The target was a bacterial DUF1330 domain-containing protein. Its site consisted of a helix, the loop after it and the neighboring strands, and the binder was a helical miniprotein of 94 residues.

Target sequence: MKVMMQVECRDWDHWKKAYDAHAPVRVGFQQDIFVGHEAENPNNVVLIVEIPSMEAMQEFMQRPDNAKAIADSGVNVESIKVTPLAD

Starting binder sequence: SRKRREARKLARKMRLFLRSAEKALSLLERWKRFGEVPEEEYEELLSAFTEGFRKALERKKREAEELGEEGRSPEIRELFRRLEEIGERIRELA

This is the structural model for those sequences.
Amino acid sequence: MKVMMQVECRDWDHWKKAYDAHAPVRVGFQQDIFVGHEAENPNNVVLIVEIPSMEAMQEFMQRPDNAKAIADSGVNVESIKVTPLAD
Amino acid sequence: SRKRREARKLARKMRLFLRSAEKALSLLERWKRFGEVPEEEYEELLSAFTEGFRKALERKKREAEELGEEGRSPEIRELFRRLEEIGERIRELA
Repeated sequence: MKVMMQVECRDWDHWKKAYDAHAPVRVGFQQDIFVGHEAENPNNVVLIVEIPSMEAMQEFMQRPDNAKAIADSGVNVESIKVTPLAD
Repeated sequence: SRKRREARKLARKMRLFLRSAEKALSLLERWKRFGEVPEEEYEELLSAFTEGFRKALERKKREAEELGEEGRSPEIRELFRRLEEIGERIRELA
């Protein structure tokens, strides 16, 4: 299923570098369709991704290795919003 | 038919999975070759990638089996062949 993720970060360039470096951890769970940010606010990250299910996303978000990746990327964890998409 | 539509969805998901796996594997191959990350971190990333890839591939195989003949189309069989080649490249990094 496709979802949109909206995430606030402290710095886009730092976030993107950390995100790309952690790609091996995500491959079994998530495939990227779009990775970017709001045009006028680079710290407002926008992701469009393919995932197995919302349940699988919840399980993946709780993994210690993913928590480390989020901490290293400079994300405001409370800002994370996940919106299911229809096509 | 419904199974044909589901087989097309599976093929699209497999193409995305293959692209994502190729990108991640290339990154791991580069890190191993040039020593750009600490060995312990590399081993953890490789382990997570290997296990995640294995589980995702098994899910795709079960989805294809549920589709019967539509899950054995020439495109889906070719995508599985390419994914198995990724599996071989992963084992070469171990």

At the start, the binder's first helix ran from the target's strand residues Gln31, Asp32 and Glu50 to its helical residues Ala21, Pro24 and Val27. The second helix lay against target Pro24, Val25, Val27 and Gly28. All structures and binding effects described here were computed, and none was measured.

## Variant 1

Arg12→Glu + Glu44→Ser changed a residue in each binder helix, neither in steady contact with the target. The pair was predicted to be advantageous and became the best design so far. Glu12 formed a salt bridge with target Lys2, while Ser44 made no lasting contact. Charge complementarity was the likely reason, although the mutations were not tested separately.

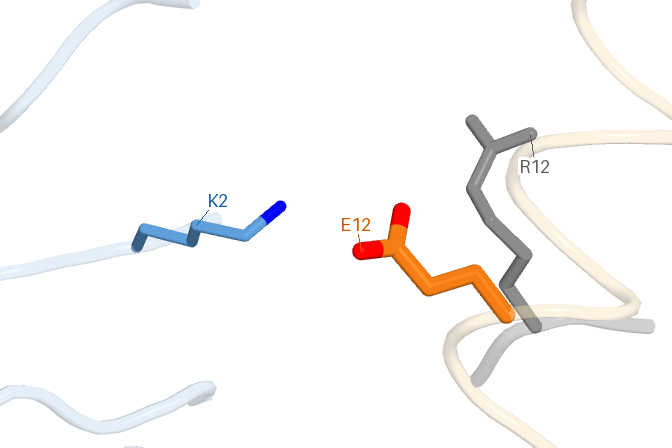
Arg12→Glu near target Lys2, with the old side chain in gray, the new one in orange and the target residue in blue. The close-ups each come from a single predicted structure, whose polar contacts are dashed; the text follows the consensus of the predictions, so the two can differ.

## Variant 2

Lys13→Arg replaced a first-helix residue that rested against target Glu50. It was predicted to be tolerated, without gain, and was not kept. Arginine made the same contact, plausibly because both side chains are long and positively charged.

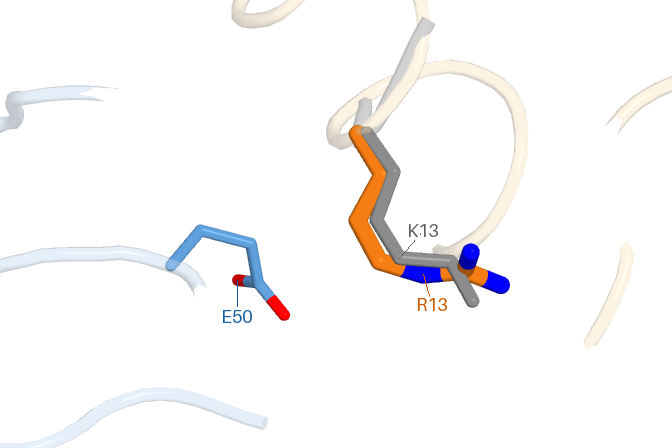
Lys13→Arg beside target Glu50.

## Variant 3

In Leu16→His + Trp31→Val, the leucine had contacted target Gln31, Ile33 and Glu50, and the tryptophan target Ala21. This variant was predicted to bind more weakly. The binder shifted: His16 kept only target Gln31, Val31 had no steady partner, and the salt bridge to target Lys2 disappeared. Reduced nonpolar surface at either position could have loosened the first helix.

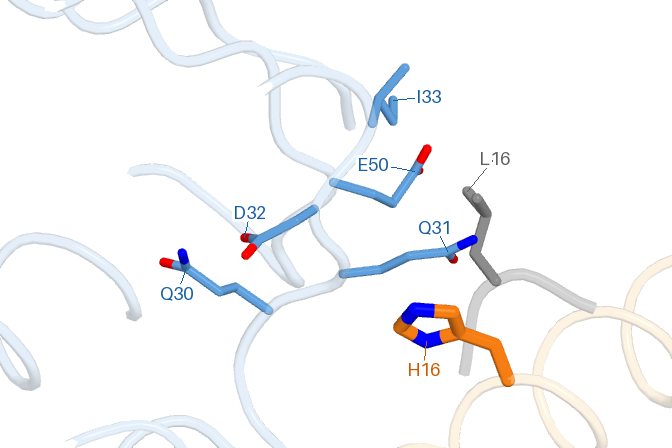
Leu16→His with target Gln30, Gln31, Asp32, Ile33 and Glu50.

## Variant 4

Glu12→Arg + Arg59→Lys altered the partner of target Lys2 and a second-helix arginine hydrogen-bonded to the backbone of target Gly28. The result was computed to be unfavorable. Arg12 found no stable contact, and Lys59 only grazed target Pro52. Either lost polar interaction might account for the decline.

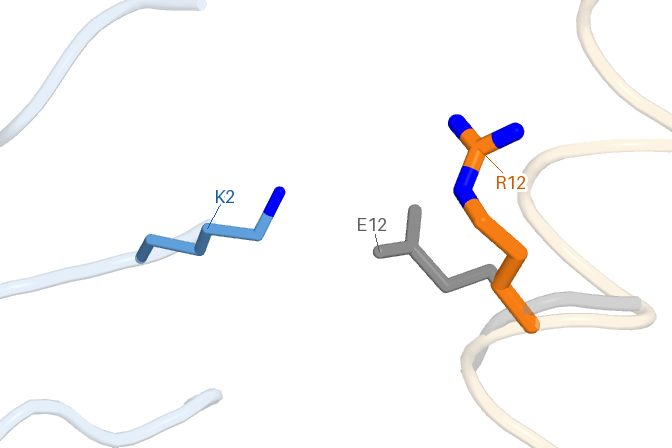
Glu12→Arg near target Lys2.

## Variant 5

Leu27→Ile + Leu45→Met exchanged two marginal leucines, the first brushing target Asp20 and the second target Pro24 and Val25. Predicted binding was essentially unchanged, and neither mutation was retained. Ile27 met target Pro24, and Met45 lay against target His22, Pro24 and Val25. Contacts lost at binder Leu16 and Ala48 may have offset these additions.

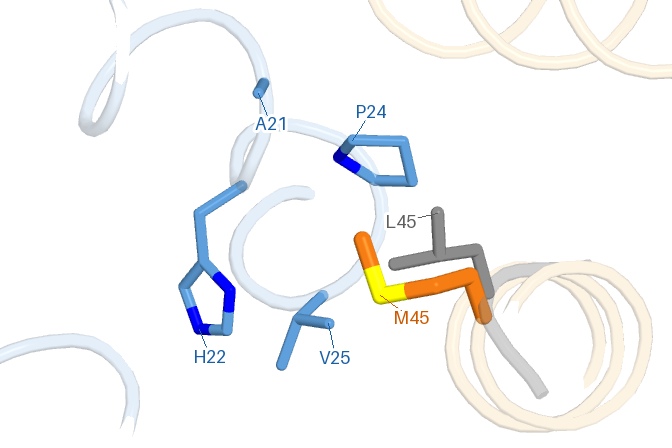
Leu45→Met with target Ala21, His22, Pro24 and Val25.

## Variant 6

Phe17→Ile replaced a first-helix ring that sat against target Gln31. The mutation was predicted to be severely damaging. The binder could no longer be placed reliably, leaving no contacts to interpret. Isoleucine branches next to the backbone, which may have suited this helical position poorly.

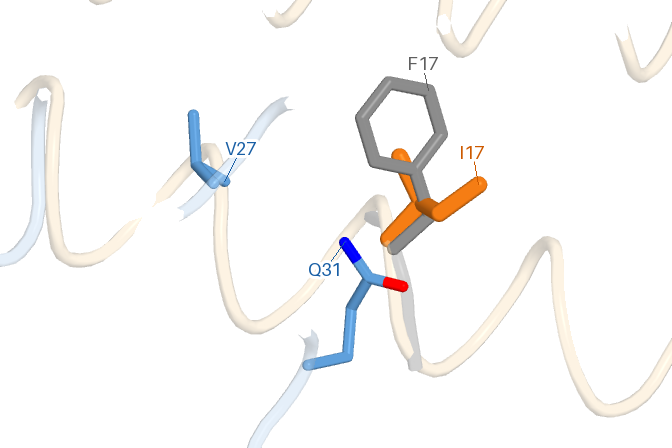
Phe17→Ile, laid onto the earlier design's pose, with target Val27 and Gln31.

## Variant 7

Lys13→Ile + Leu45→Gly changed the lysine against target Glu50 and the leucine skimming target Pro24 and Val25. Together they were computed to be unfavorable. Ile13 still reached target Glu50, while Gly45 had only a faint contact with target Pro24. Losing a positive charge beside the glutamate, or putting flexible glycine in a helix, could explain this.

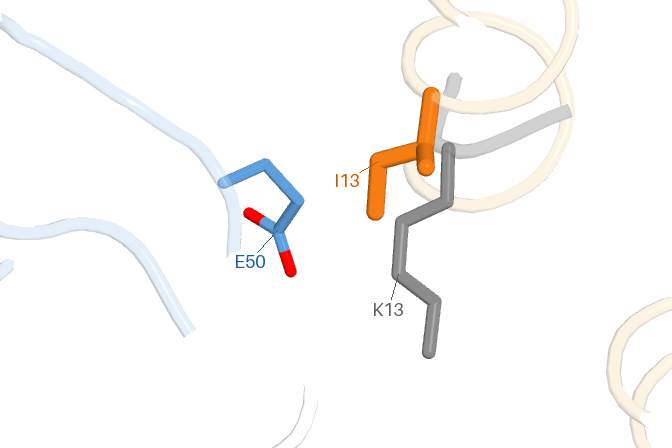
Lys13→Ile beside target Glu50.

## Variant 8

Ser20→Val + Ala24→Phe enlarged two first-helix residues. The serine had lightly touched target Val27, Gln31 and Asp32, and the alanine had rested on target Pro24. The variant was predicted to bind far more weakly. No dependable binding arrangement emerged, perhaps because this face of the helix lay too close to the target for one or both larger side chains.

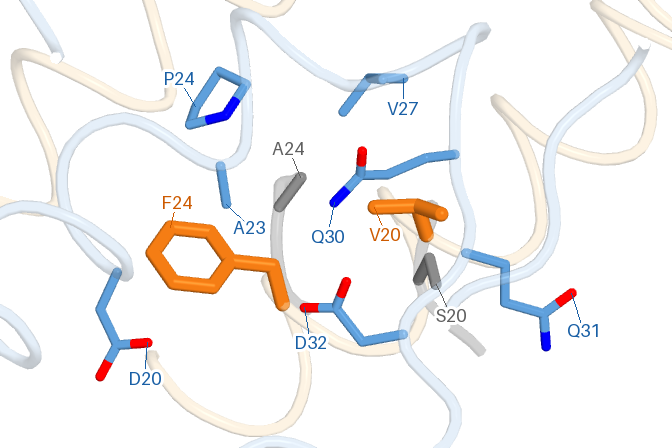
Ser20→Val + Ala24→Phe with target residues including Pro24, Val27, Gln31 and Asp32.

## Variant 9

Glu12→Arg + Arg59→Phe again changed the residues engaging target Lys2 and the target Gly28 backbone. The combination was predicted to be damaging. Arg12 put a positive charge near target Lys2, and Phe59, whose ring cannot supply the hydrogen bond, made no steady contact. Repulsion and the missing polar interactions may both have contributed.

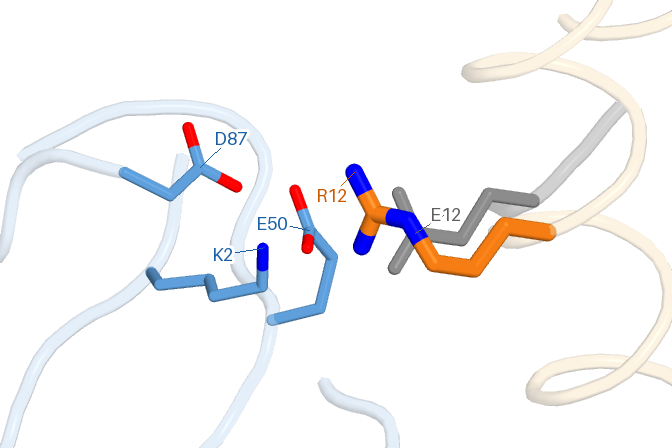
Glu12→Arg with target Lys2, Glu50 and Asp87.

## Variant 10

Phe17→His + Leu45→Met replaced the ring on target Gln31 and the leucine at the edge of target Pro24 and Val25. Binding was predicted to weaken. His17 scarcely reached target Val27 and Gln31, whereas Met45 covered target His22, Pro24 and Val25. Since Met45 had been tolerated in variant 5, the smaller, more polar His17 was the likelier cause, though it was not isolated.

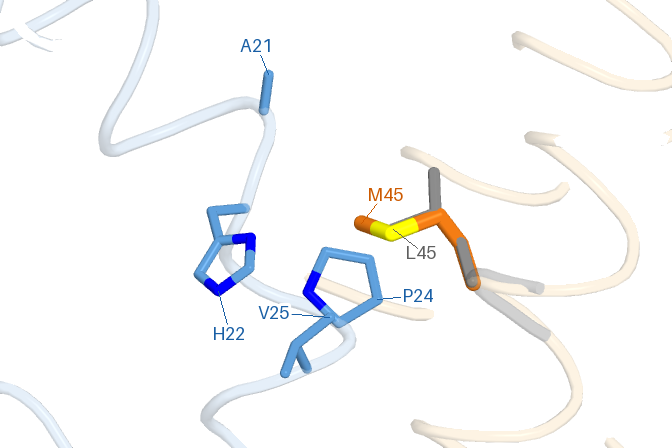
Leu45→Met beside target Ala21, His22, Pro24 and Val25.

## Variant 11

Leu28→Gly removed a first-helix side chain lying on target Pro24. This was computed to be unfavorable. The glycine had no steady partner, and binder Leu16, Trp31 and Ala48 also lost contacts, although binder Ala24 gained target Val27. The leucine probably provided both nonpolar cover for the proline and helix stability.

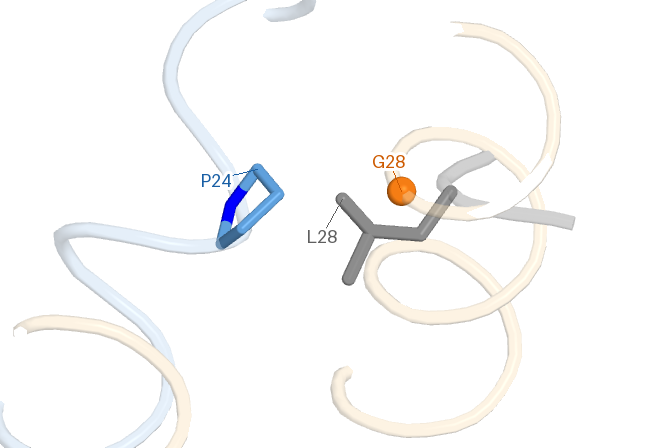
Leu28→Gly beside target Pro24.

## Variant 12

Leu45→His changed the second-helix leucine that only brushed target Pro24 and Val25. The variant was predicted to bind more tightly and became the best design so far. His45 settled against both residues, and binder Leu27 gained target Ala21. The flat ring may have fitted this surface well, but Met45 had also reached it without benefit, so contacts alone did not explain the gain.

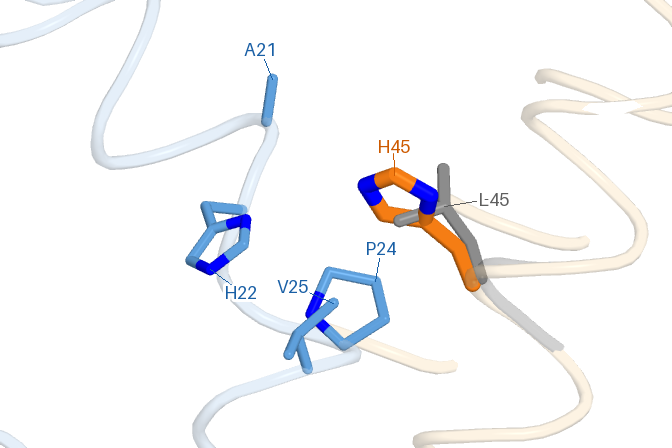
Leu45→His with target Ala21, His22, Pro24 and Val25.

## Variant 13

Phe17→Leu replaced a ring that now contacted target Val27 and Gln31. The change was predicted to be tolerated but was not carried forward. Leu17 retained target Gln31 alone. Set beside the earlier isoleucine result, this suggested that side-chain shape mattered more here than aromaticity.

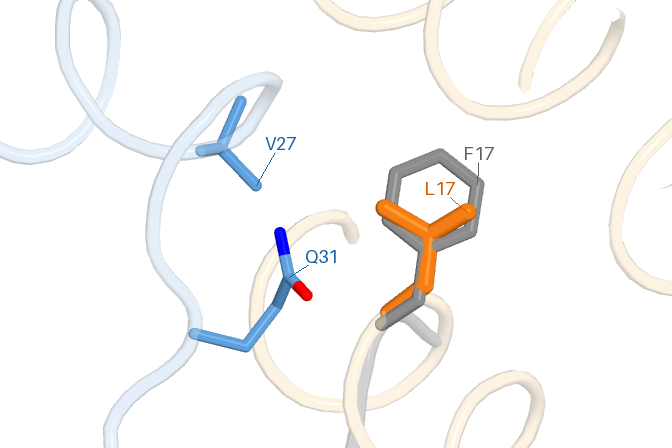
Phe17→Leu with target Val27 and Gln31.

## Variant 14

Phe53→Leu altered a second-helix residue in glancing contact with target Gly28. It was predicted to be damaging. Leu53 touched that glycine just as lightly, but among other changes binder Arg19 lost its hydrogen bond to target Asp32. Local contacts offered no explanation; the ring may have helped hold the binder's helices in position.

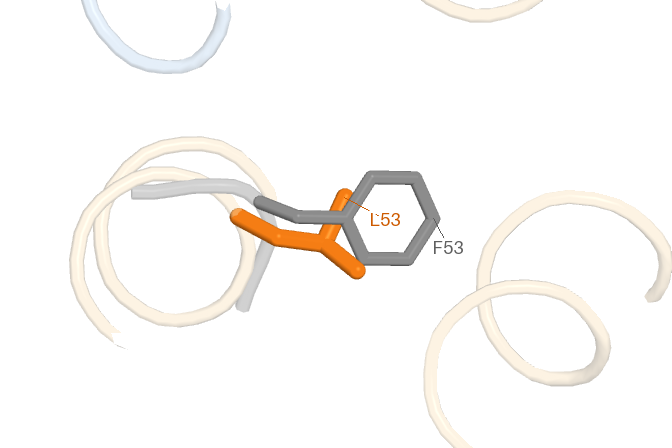
Phe53→Leu, with no target residue close enough to be drawn.

## Variant 15

In Leu27→Val + Trp31→Gln, both original residues had contacted target Ala21, and the leucine also target Pro24. The pair was computed to be neutral and was not adopted. Val27 preserved the leucine's contacts, and Gln31 hydrogen-bonded to the target Ala21 backbone, possibly compensating for the missing ring.

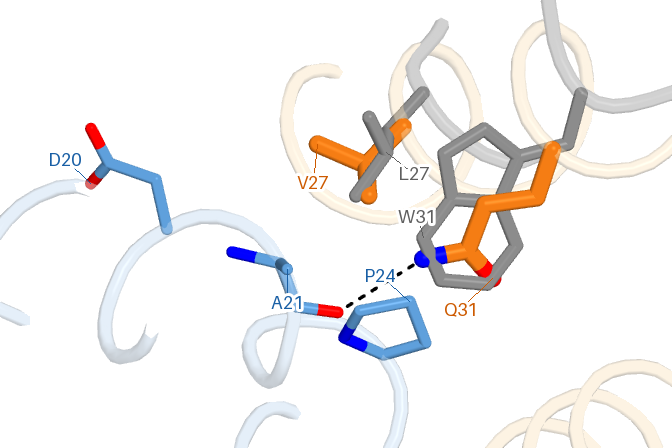
Leu27→Val + Trp31→Gln with target Asp20, Ala21 and Pro24.

## Variant 16

Leu16→Arg + Phe17→Tyr changed the leucine on target Gln31, Ile33 and Glu50 and the ring on target Val27 and Gln31. The variant was predicted to bind more weakly. Arg16 formed a salt bridge with target Glu50 but approached target Lys2, whose bridge to binder Glu12 vanished. Tyr17 lost target Val27, and binder Arg19 lost its hydrogen bond. The new ion pair apparently could not repay these costs.

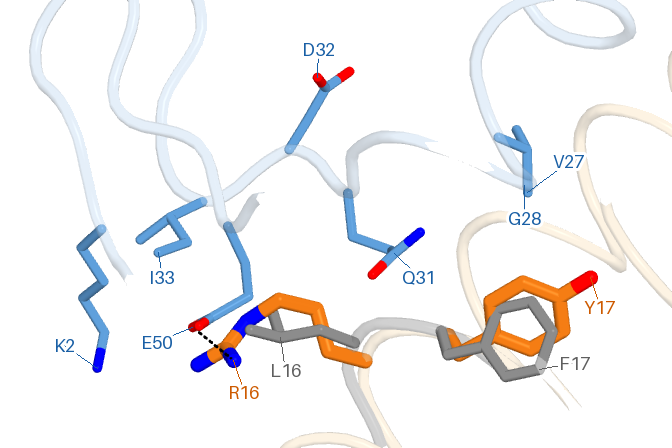
Leu16→Arg + Phe17→Tyr with target residues including Lys2, Val27, Gln31, Ile33 and Glu50.

## Variant 17

Arg19→Asn + Ala21→Val replaced the binder arginine bonded to the target Asp32 backbone and a binder alanine grazing target Val27. The mutations were predicted to be tolerated, leaving the best design so far unchanged. Asn19 had no steady contact, while Val21 pressed against target Val27. The effects may have cancelled, or both may have been small.

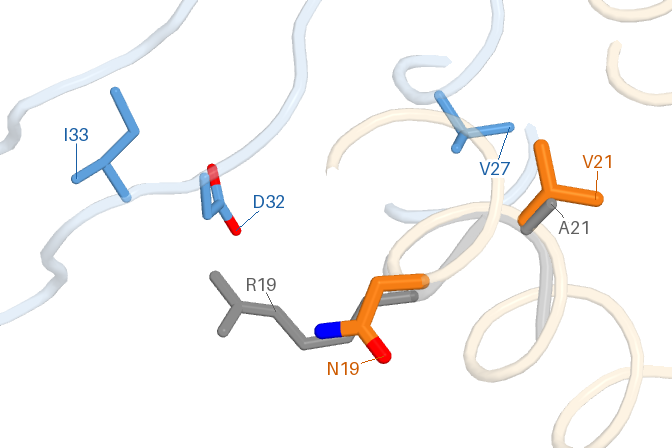
Arg19→Asn + Ala21→Val with target Val27, Asp32 and Ile33.

## Variant 18

Leu16→Phe enlarged the residue seated among target Gln31, Ile33 and Glu50. It was computed to be strongly unfavorable. The binder adopted a different pose, with Phe16 against target Gly28 to Gln30 and Glu50 to Pro52. The rigid ring probably could not fit the space that leucine had occupied.

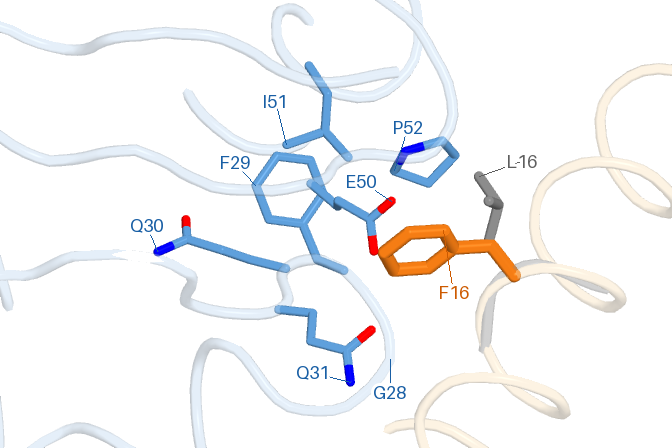
Leu16→Phe, with the old binder laid onto the new pose, beside target Gly28 to Gln31 and Glu50 to Pro52.

## Variant 19

Leu27→Val + Phe49→Gly trimmed the leucine on target Ala21 and Pro24 and removed a second-helix ring on target Pro24 and Val27. Predicted binding stayed about the same, and the pair was not kept. Val27 held the leucine's contacts, while Gly49 hardly reached the target. New contacts from binder Lys23 to target Asp20 and Ala23, and from binder Ala24 to target Val27, may have compensated.

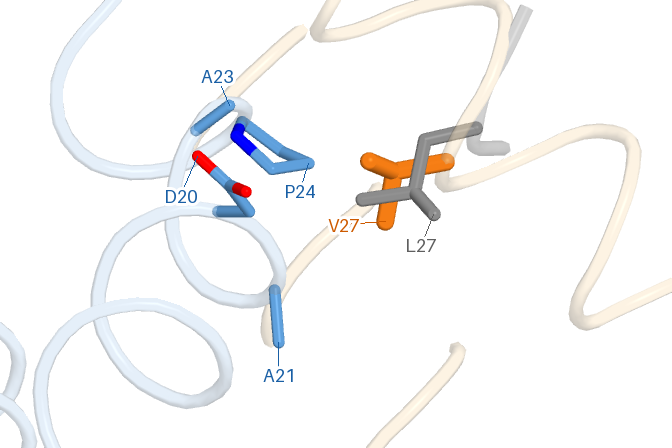
Leu27→Val with target Asp20, Ala21, Ala23 and Pro24.

## The resulting design

The best design overall was variant 12, carrying Arg12→Glu + Glu44→Ser + Leu45→His. It was predicted to bind far more tightly than the start, with a confidently modelled interface.

Final binder sequence: SRKRREARKLAEKMRLFLRSAEKALSLLERWKRFGEVPEEEYESHLSAFTEGFRKALERKKREAEELGEEGRSPEIRELFRRLEEIGERIRELA

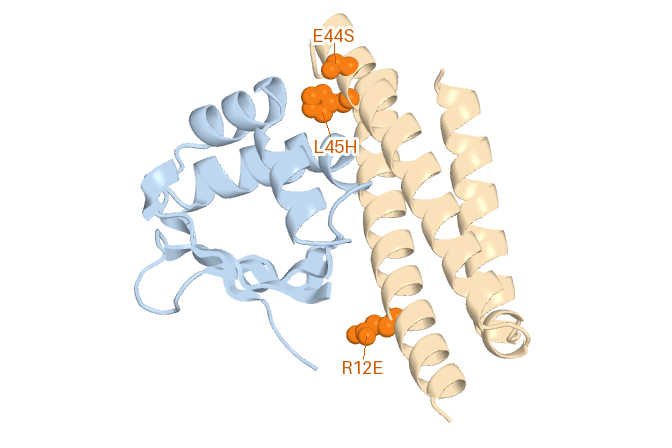
The whole final complex, with the target in pale blue, the binder in pale orange and side chains differing from the start as orange spheres.

## What the target wants

Along the target's strands, the predictions favored leucine at binder position 16, against target Gln31, Ile33 and Glu50, and phenylalanine or leucine at position 17. Designs with glutamate at 12, paired with target Lys2, fared better despite nearby target Asp87, although that position never changed alone. Lysine and arginine both suited position 13, beside target Glu50.

Over the target's helix and loop, the predictions favored binder Leu28 and His45 around target Pro24, together with binder Phe53. Paired mutations gave less certain support for small residues at binder positions 20 and 24 and for Arg59 bonding to the target Gly28 backbone. Binder positions 19, 21, 27, 31 and 49 accepted substitutions in particular combinations.

The clearest binder changes to avoid were phenylalanine at 16, isoleucine at 17 and added bulk at 20 and 24 together, followed by glycine at 28 and leucine at 53. Variants that brought arginine close to target Lys2 were also predicted to bind more weakly, even when it made a salt bridge of its own.